Student: The target is a heavy-metal-associated domain-containing protein from Thermithiobacillus: MYAKLQIIGMKDEQAAQTAEQALRQVHGVEHAQVNFQEGTAEVEMAPHLSTQLLMRALGEAGFGAQPLAD

The starting binder is a nanobody: EVQLVESGGGLVRAGGSLRLSCAASLRGISLDSVIMGWFRQDPGKEREFVAAIRWSDGVTSYPDSVKGRFTISKDNARNAVYLQMNNLKPEDTAVYYCAVFANNANLGDYNNYWGQGTQVTVSS

Predicted structure:
């Protein structure tokens, strides 16, 4: 399963790395890549996972998140 | 309960300026745990990120399309954010929405909250 999110509050590349690690640590996430220039994340995950879990992980790391349509 | 009220939209000629305001009532949510910002949307399109400010430390972020032209700021006393929009272009025409991204880990609340929108129209 694939999800794309707008990430809010990334000031620099270090923040992007922090966001990427937060996503990768979510149980069931298989791949996560953050694009700092676009301010977005692309996530491959188990089929039953919810984008709410991704938003939660980003929120705990200090970022906002808005799901994007495919 | 979260209530967001936008104001300051209108019609302006290209090259002009507008200042948007968003007053927030964040009942039960600490501002130290929120990011506030602005999105914009044309009919039939997805919302586009415009600007955000993290309340706790004032960190701001912008997409390349508005960098150098738009500035977000906050007013702690009024629980408000402002978007100063300079050198406006016809492409900036949209409904602008104030948004709150609540990241309250203590309560498990990671909800996004949106205002009603304010129309900005930039004529050539």
């Amino acid at each position: 399963m694939y999800a794309k999110l707008q990430i809010i509050g990334m000031k620099d590349e270090q923040a992007a790395q922090t966001a990427e690690q937060a996503l990768r640590q979510v149980h069931g996430v298989e791949h996560a890549q953050v694009n700092f220039q676009e301010g977005t994340a692309e996530v491959e995950m188990a089929p039953h996972l919810s984008t709410q879990l991704l938003m939660r992980a980003l929120g705990e790391a200090g970022f906002g998140a808005q799901p994007l349509a495919d | 309960e979260v209530q967001l009220v936008e104001s300051g939209g209108g019609l302006v000629r290209a090259g002009g300026s507008l200042r948007l305001s968003c007053a927030a009532s964040l009942r039960g949510i600490s501002l130290d745990s929120v990011i506030m910002g602005w999105f914009r949307q044309d009919p039939g399109k997805e919302r586009e990120f415009v600007a955000a400010i993290r309340w706790s430390d004032g960190v701001t972020s912008y997409p390349d399309s508005v960098k150098g032209r738009f500035t977000i700021s906050k007013d702690n006393a009024r629980n408000a954010v402002y978007l100063q929009m300079n050198n406006l272009k016809p492409e900036d025409t949209a409904v602008y929405y104030c948004a709150v991204f609540a990241n309250n880990a203590n309560l498990g609340d990671y909800n996004n909250y949106w205002g009603q929108g304010t129309q900005v129209t930039v004529s050539s």

Where do they meet?

Tutor: The site spans the target's helical Q52, M55, R56, G59 and E60, strand residues Q6, I8 and G64 to Q66, and loop residues G9 to K11, G62 and F63. Nothing is measured in a lab: structures and outcomes alike are computed predictions. Replacements are always in the nanobody, numbered sequentially along its chain.

Student: In CDR3, Y110 lies against target R56, G59 and E60, while N112 hydrogen-bonds to target Q66 and the A65 backbone. Does Y110->L/N112->A improve binding?

Tutor: No, the prediction is a regression, with no reliable pose. A ring and a hydrogen-bonding amide disappear together, so either loss could be responsible.

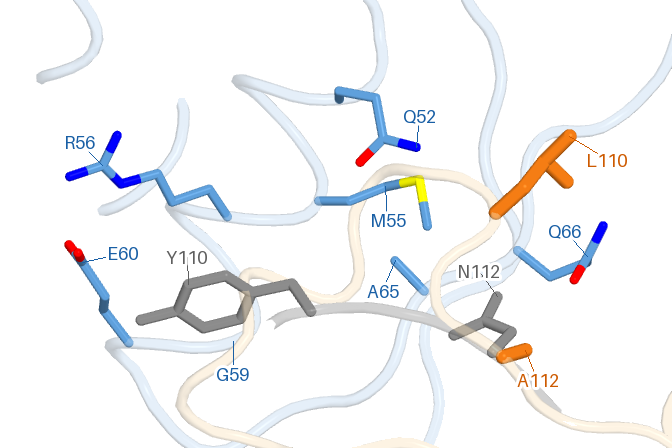
Y110->L/N112->A on the earlier pose, with old side chains gray, new ones orange, and target residues, including R56 and Q66, blue. Dashes in these pictures mark polar contacts in a single prediction; some don't hold up in repeat predictions, and the text doesn't count them.

Student: Does N112->F, giving up those same hydrogen bonds, outperform the starting design?

Tutor: It does in the prediction, and becomes the baseline, the design that further replacements build on. F112 rests against target I8, A65 and Q66, so nonpolar packing may compensate for the bonds. Contacts also change elsewhere, with binder F101 moving from target I8 to M55.

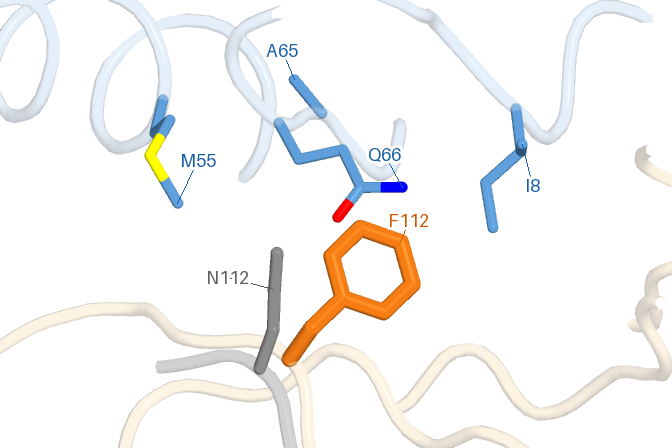
N112->F beside target I8, A65 and Q66.

Student: R54 in CDR2 hydrogen-bonds to the target's G62 backbone, and F112 has that new packing. Would R54->K/F112->H strengthen the grip?

Tutor: No, the predicted grip is far weaker, and no dependable pose emerges. Lysine's shorter reach or histidine's polarity might be the cause.

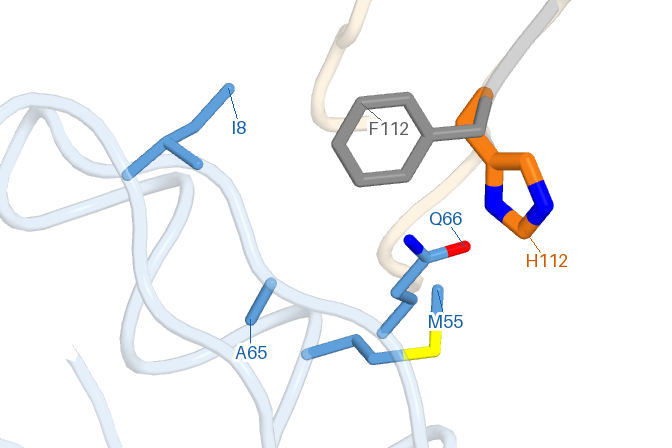
F112->H on the earlier pose, near target I8, A65 and Q66.

Student: In CDR3, F101 contacts target M55, G59, F63, G64 and A65, while N111 grazes M55. Would F101->Y/N111->M bind less well than the baseline?

Tutor: Yes, far less well, as modelled. Y101 hydrogen-bonds to the target's M55 backbone but keeps only the F63 and G64 packing, and M111 finds no lasting partner. The hydroxyl may displace the ring, though its effect isn't isolated.

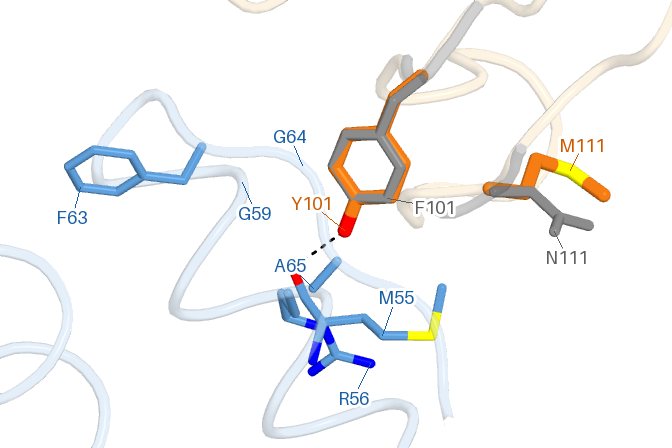
F101->Y/N111->M with target M55, F63 and G64.

Student: F112 covers target I8, A65 and Q66. Does F112->L help, hurt or make no difference?

Tutor: It hurts predicted binding badly. L112 keeps only Q66, suggesting that leucine fits this strand surface poorly despite being hydrophobic.

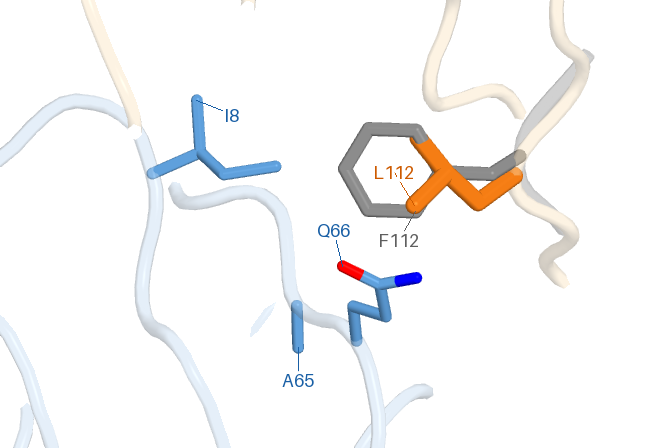
F112->L against target I8, A65 and Q66.

Student: S61 in CDR2 touches target G9, and N103 in CDR3 has no stable contact. Is S61->T/N103->Y an improvement?

Tutor: Yes, a predicted improvement, and both replacements join the baseline. T61 reaches target K11 as well as G9, while Y103 makes no consistent contact. Threonine's extra methyl may fill space against the loop, but the credit belongs to the pair.

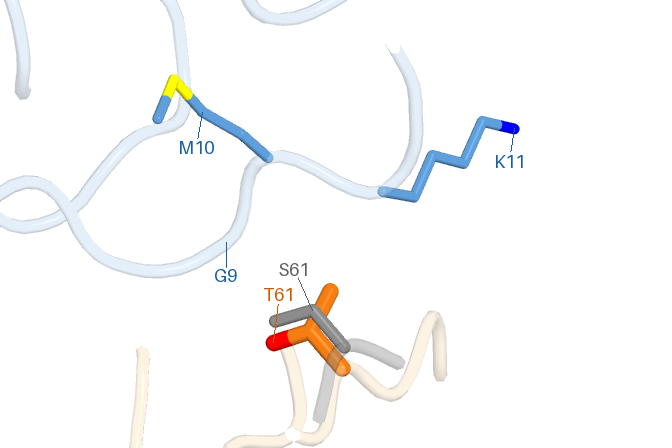
S61->T beside target G9, M10 and K11.

Student: F101 still sits between the target's M55 and G59 and its F63 to A65 stretch. Is it correct that F101->L outperforms the baseline?

Tutor: No, it is predicted to underperform severely, without a trustworthy pose. Glycines leave backbone exposed, and a flat ring probably covers that surface better than a branched chain.

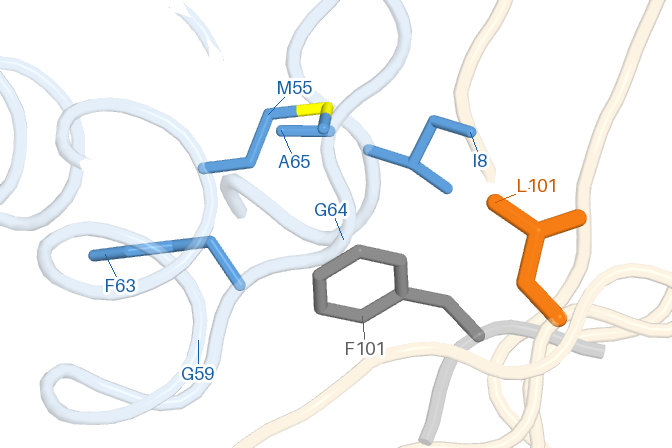
F101->L among target M55, G59, F63 and G64.

Student: I35 in CDR1 touches target F63, as F101 does. Would I35->T/F101->Y tighten the hold?

Tutor: No, the computed hold is much weaker, and the pose is unresolved. Both replacements bring hydroxyls to a largely nonpolar patch, where burying them may be costly.

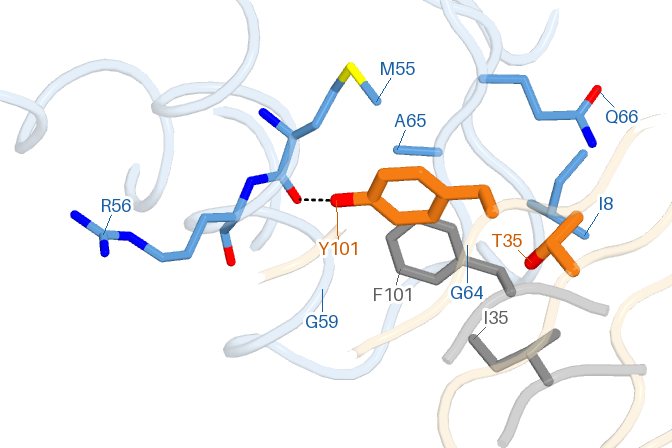
I35->T/F101->Y near target I8, M55 and G64.

Student: With F101 on that patch and N111 now free of the target, would F101->W/N111->M bind less well?

Tutor: Yes, much less well, by prediction. Yet W101 retains the packing partners and adds a hydrogen bond to the target's F63 backbone. The contacts don't explain the loss, and M111 may contribute.

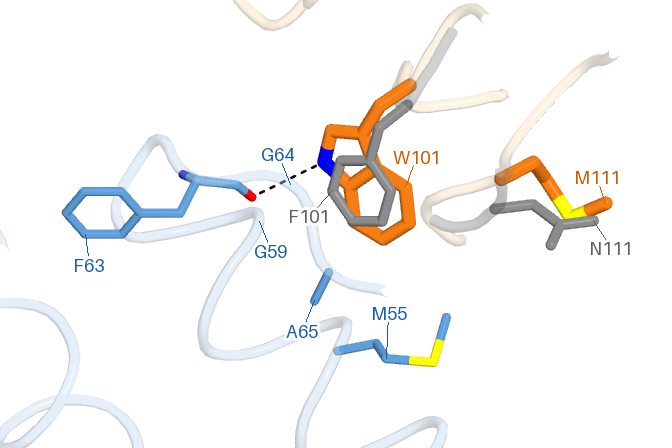
F101->W/N111->M with target M55, G59 and F63.

Student: How does F112->A rate, removing the ring from target I8, A65 and Q66?

Tutor: About neutral in the prediction, so the baseline keeps F112. A112 has no persistent contact, and binder F101 trades target M55, G59 and F63 for I8. That rearrangement may compensate. The ring appears dispensable here, although leucine fares badly on the earlier baseline.

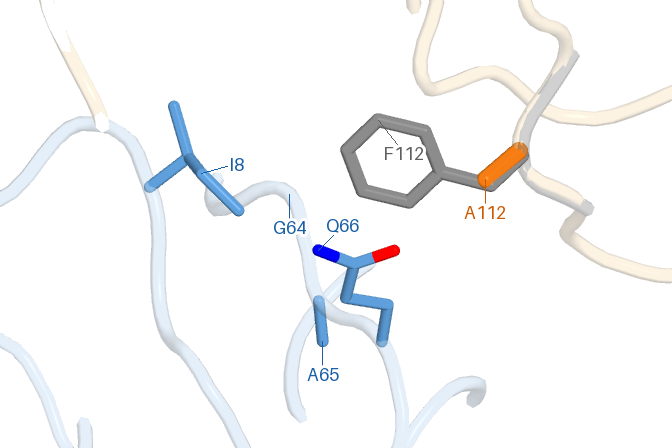
F112->A beside target I8, A65 and Q66.

Student: Y110 lies along target R56, G59 and E60, hydrogen-bonding to the G59 backbone and, through its own backbone, to Q52. F112 covers the strands. Does Y110->T/F112->S improve binding?

Tutor: No, a large regression is predicted. T110 keeps the Q52 bond and touches target M55 and R56, but loses G59 and E60. S112 holds nothing steadily. Since alanine is tolerated at 112, the lost tyrosine is the likelier cause, though serine could matter.

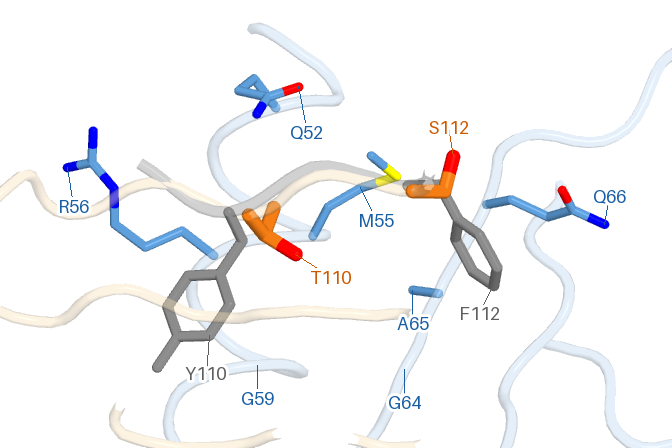
Y110->T/F112->S with target Q52, M55, R56 and Q66.

Student: V59 in CDR2 touches target K11. D109 in CDR3 hydrogen-bonds to target Q52 and forms a salt bridge with R56. Does V59->A/D109->I outperform the baseline?

Tutor: No, it falls far behind in the prediction. A59 loses K11, I109 merely rests against Q52, and binder Y110 loses its bond to target G59. Removing the charge pair plausibly hurts, but so might shortening the valine.

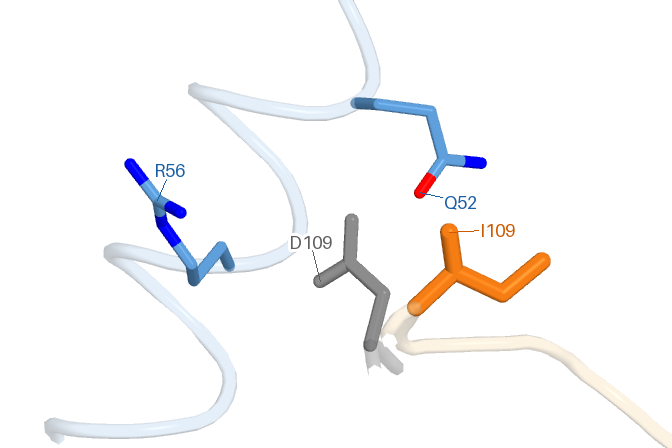
D109->I facing target Q52 and R56.

Student: D109 and Y110 both engage target Q52 and R56. Would D109->E/Y110->E strengthen the grip?

Tutor: No, the modelled grip weakens sharply, leaving no credible pose. A longer acid at 109 may misalign the salt bridge, while one at 110 sacrifices the ring and could repel target E60.

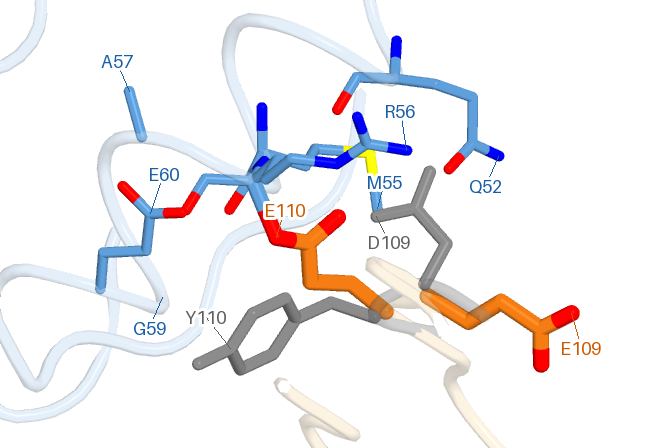
D109->E/Y110->E along target Q52, R56 and E60.

Student: T61 sits against target G9 and K11. Would T61->H bind less well?

Tutor: Yes, less well, as computed. H61 touches target G9 and M10 and hydrogen-bonds to their backbones, but leaves K11, and binder Y110 loses its bond to target G59. The bulkier ring may disturb the fit more than its bonds repay.

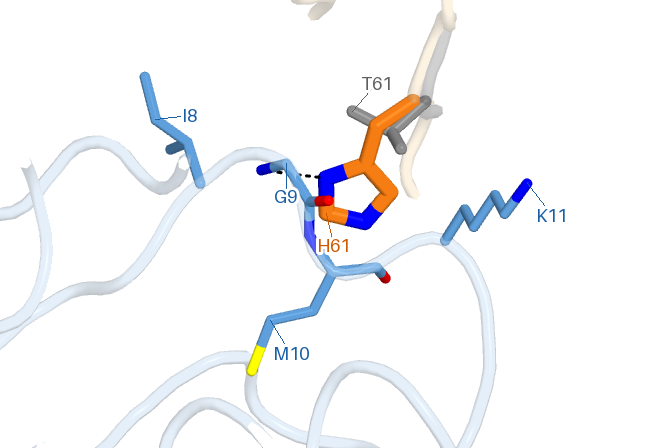
T61->H beside target G9, M10 and K11.

Student: R54 bonds to the target's G62 backbone, and T61 meets its G9 and K11. Is R54->K/T61->I helpful, harmful or neutral?

Tutor: Very harmful to predicted binding. K54 bonds to the backbones of target G9 and G62, while I61 keeps G9 but loses K11. These modest changes don't readily explain so large a drop.

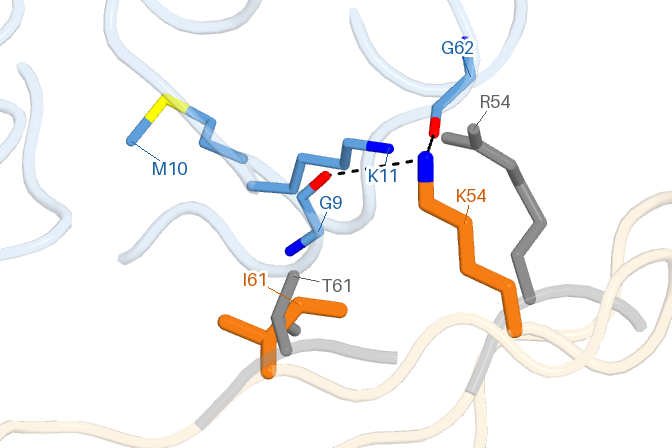
R54->K/T61->I with target G9, K11 and G62.

Student: F101 covers the patch around target G64, and D109 pairs with target R56. Is F101->N/D109->N an improvement?

Tutor: No, it is a steep predicted regression, with no reliable placement. Losing the aromatic surface, the negative charge or both could account for it.

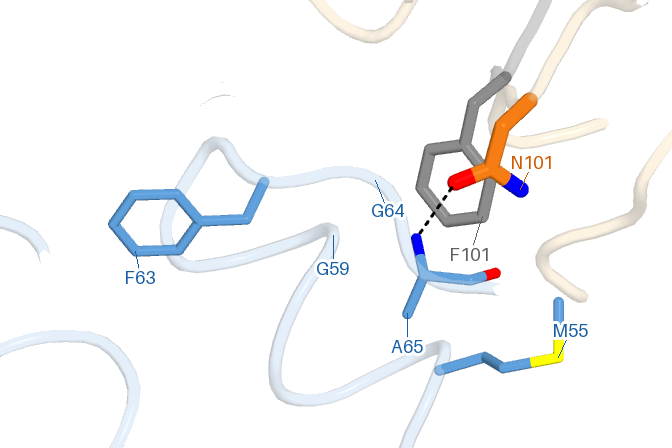
F101->N among target M55, F63 and G64.

Student: Y110 spans target R56, G59 and E60. Does Y110->R outperform the baseline?

Tutor: No, it is expected to underperform greatly, and its pose is uncertain. Arginine could in principle pair with E60, but it may be repelled by R56 and lacks tyrosine's ring.

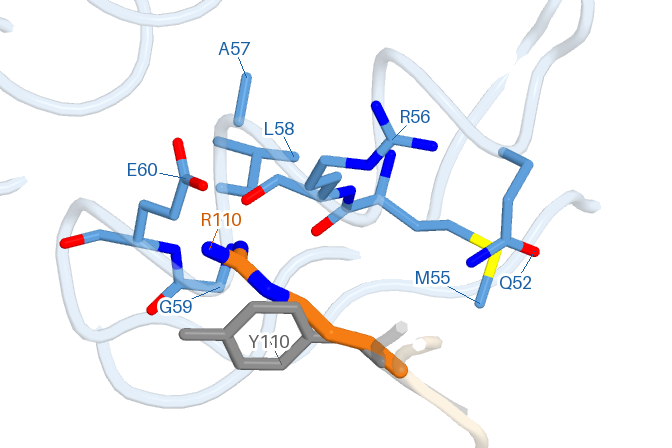
Y110->R on the earlier pose, near target R56, G59 and E60.

Student: Would Y110->K, at that same helix contact, strengthen binding?

Tutor: No, predicted binding is far weaker. The pose shifts, K110 only brushes target Q52, and binder F101 slips from target M55, G59 and F63 to I8. Tyrosine probably helps seat CDR3 against the helix.

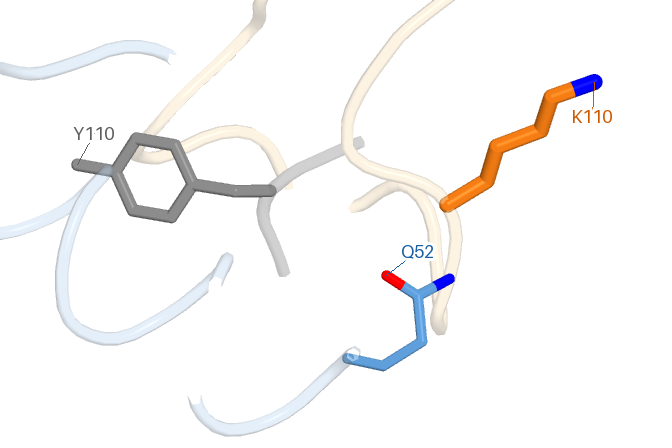
Y110->K near target Q52, with the old binder laid onto the new pose.

Student: With Y110 on the target's helix and F112 on its strands, would Y110->E/F112->A bind less well?

Tutor: Yes, far less well in the prediction. Neither new residue keeps a stable contact, and binder F101 loses target M55 and G59 while gaining I8. Because F112->A alone is neutral, the glutamate is the likely cause, alone or in combination.

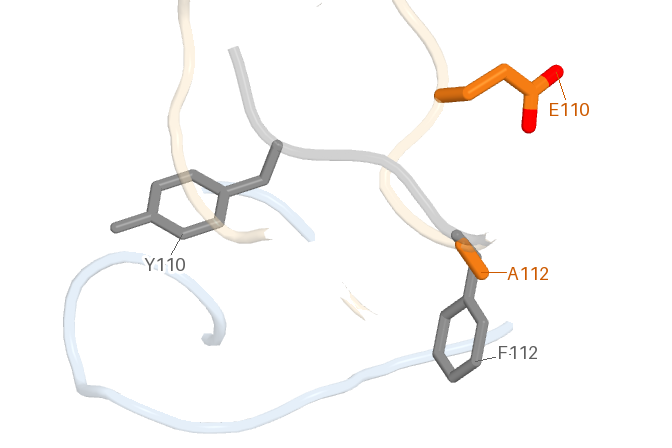
Y110->E/F112->A, with the old binder laid onto the new pose and no target residue near enough to draw.

Student: Which design comes out best overall?

Tutor: The one carrying S61->T/N103->Y/N112->F: EVQLVESGGGLVRAGGSLRLSCAASLRGISLDSVIMGWFRQDPGKEREFVAAIRWSDGVTTYPDSVKGRFTISKDNARNAVYLQMNNLKPEDTAVYYCAVFAYNANLGDYNFYWGQGTQVTVSS

It is predicted to bind far better than the start, with moderate confidence in the modelled interface.

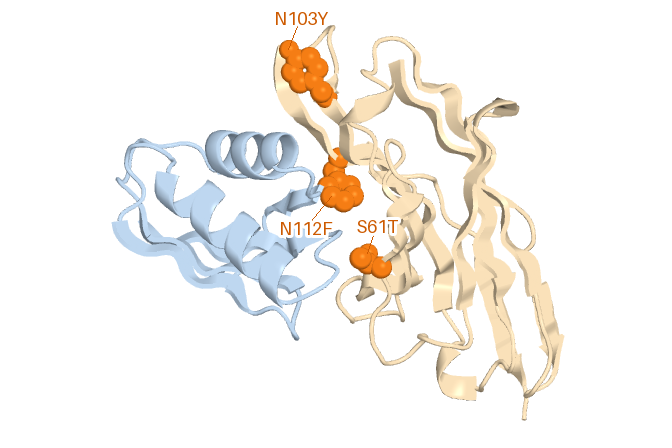
The whole complex, with the target pale blue, the binder pale orange and S61->T/N103->Y/N112->F as orange spheres.

Student: So what does this target want from a binder?

Tutor: The predictions favor two aromatic anchors in CDR3: F101 against target M55, G59 and F63 to A65, and Y110 along target R56, G59 and E60. Single replacements support both. They also favor keeping the acidic D109 opposite target R56, R54 at the target's G62 backbone, and nonpolar I35 and V59, although that evidence comes only from paired replacements. Framework F39 and F49 cover target I8 but are untested.

At binder position 61, small, branched threonine is favored, in company with Y103. At 112, phenylalanine beats asparagine, yet alanine does about as well once T61 and Y103 are present.

The predictions argue against charge at 110, leucine at 101 or 112, and histidine at 61. They also caution against chasing hydrogen bonds, since several variants gain one to the target's backbone and still fare worse.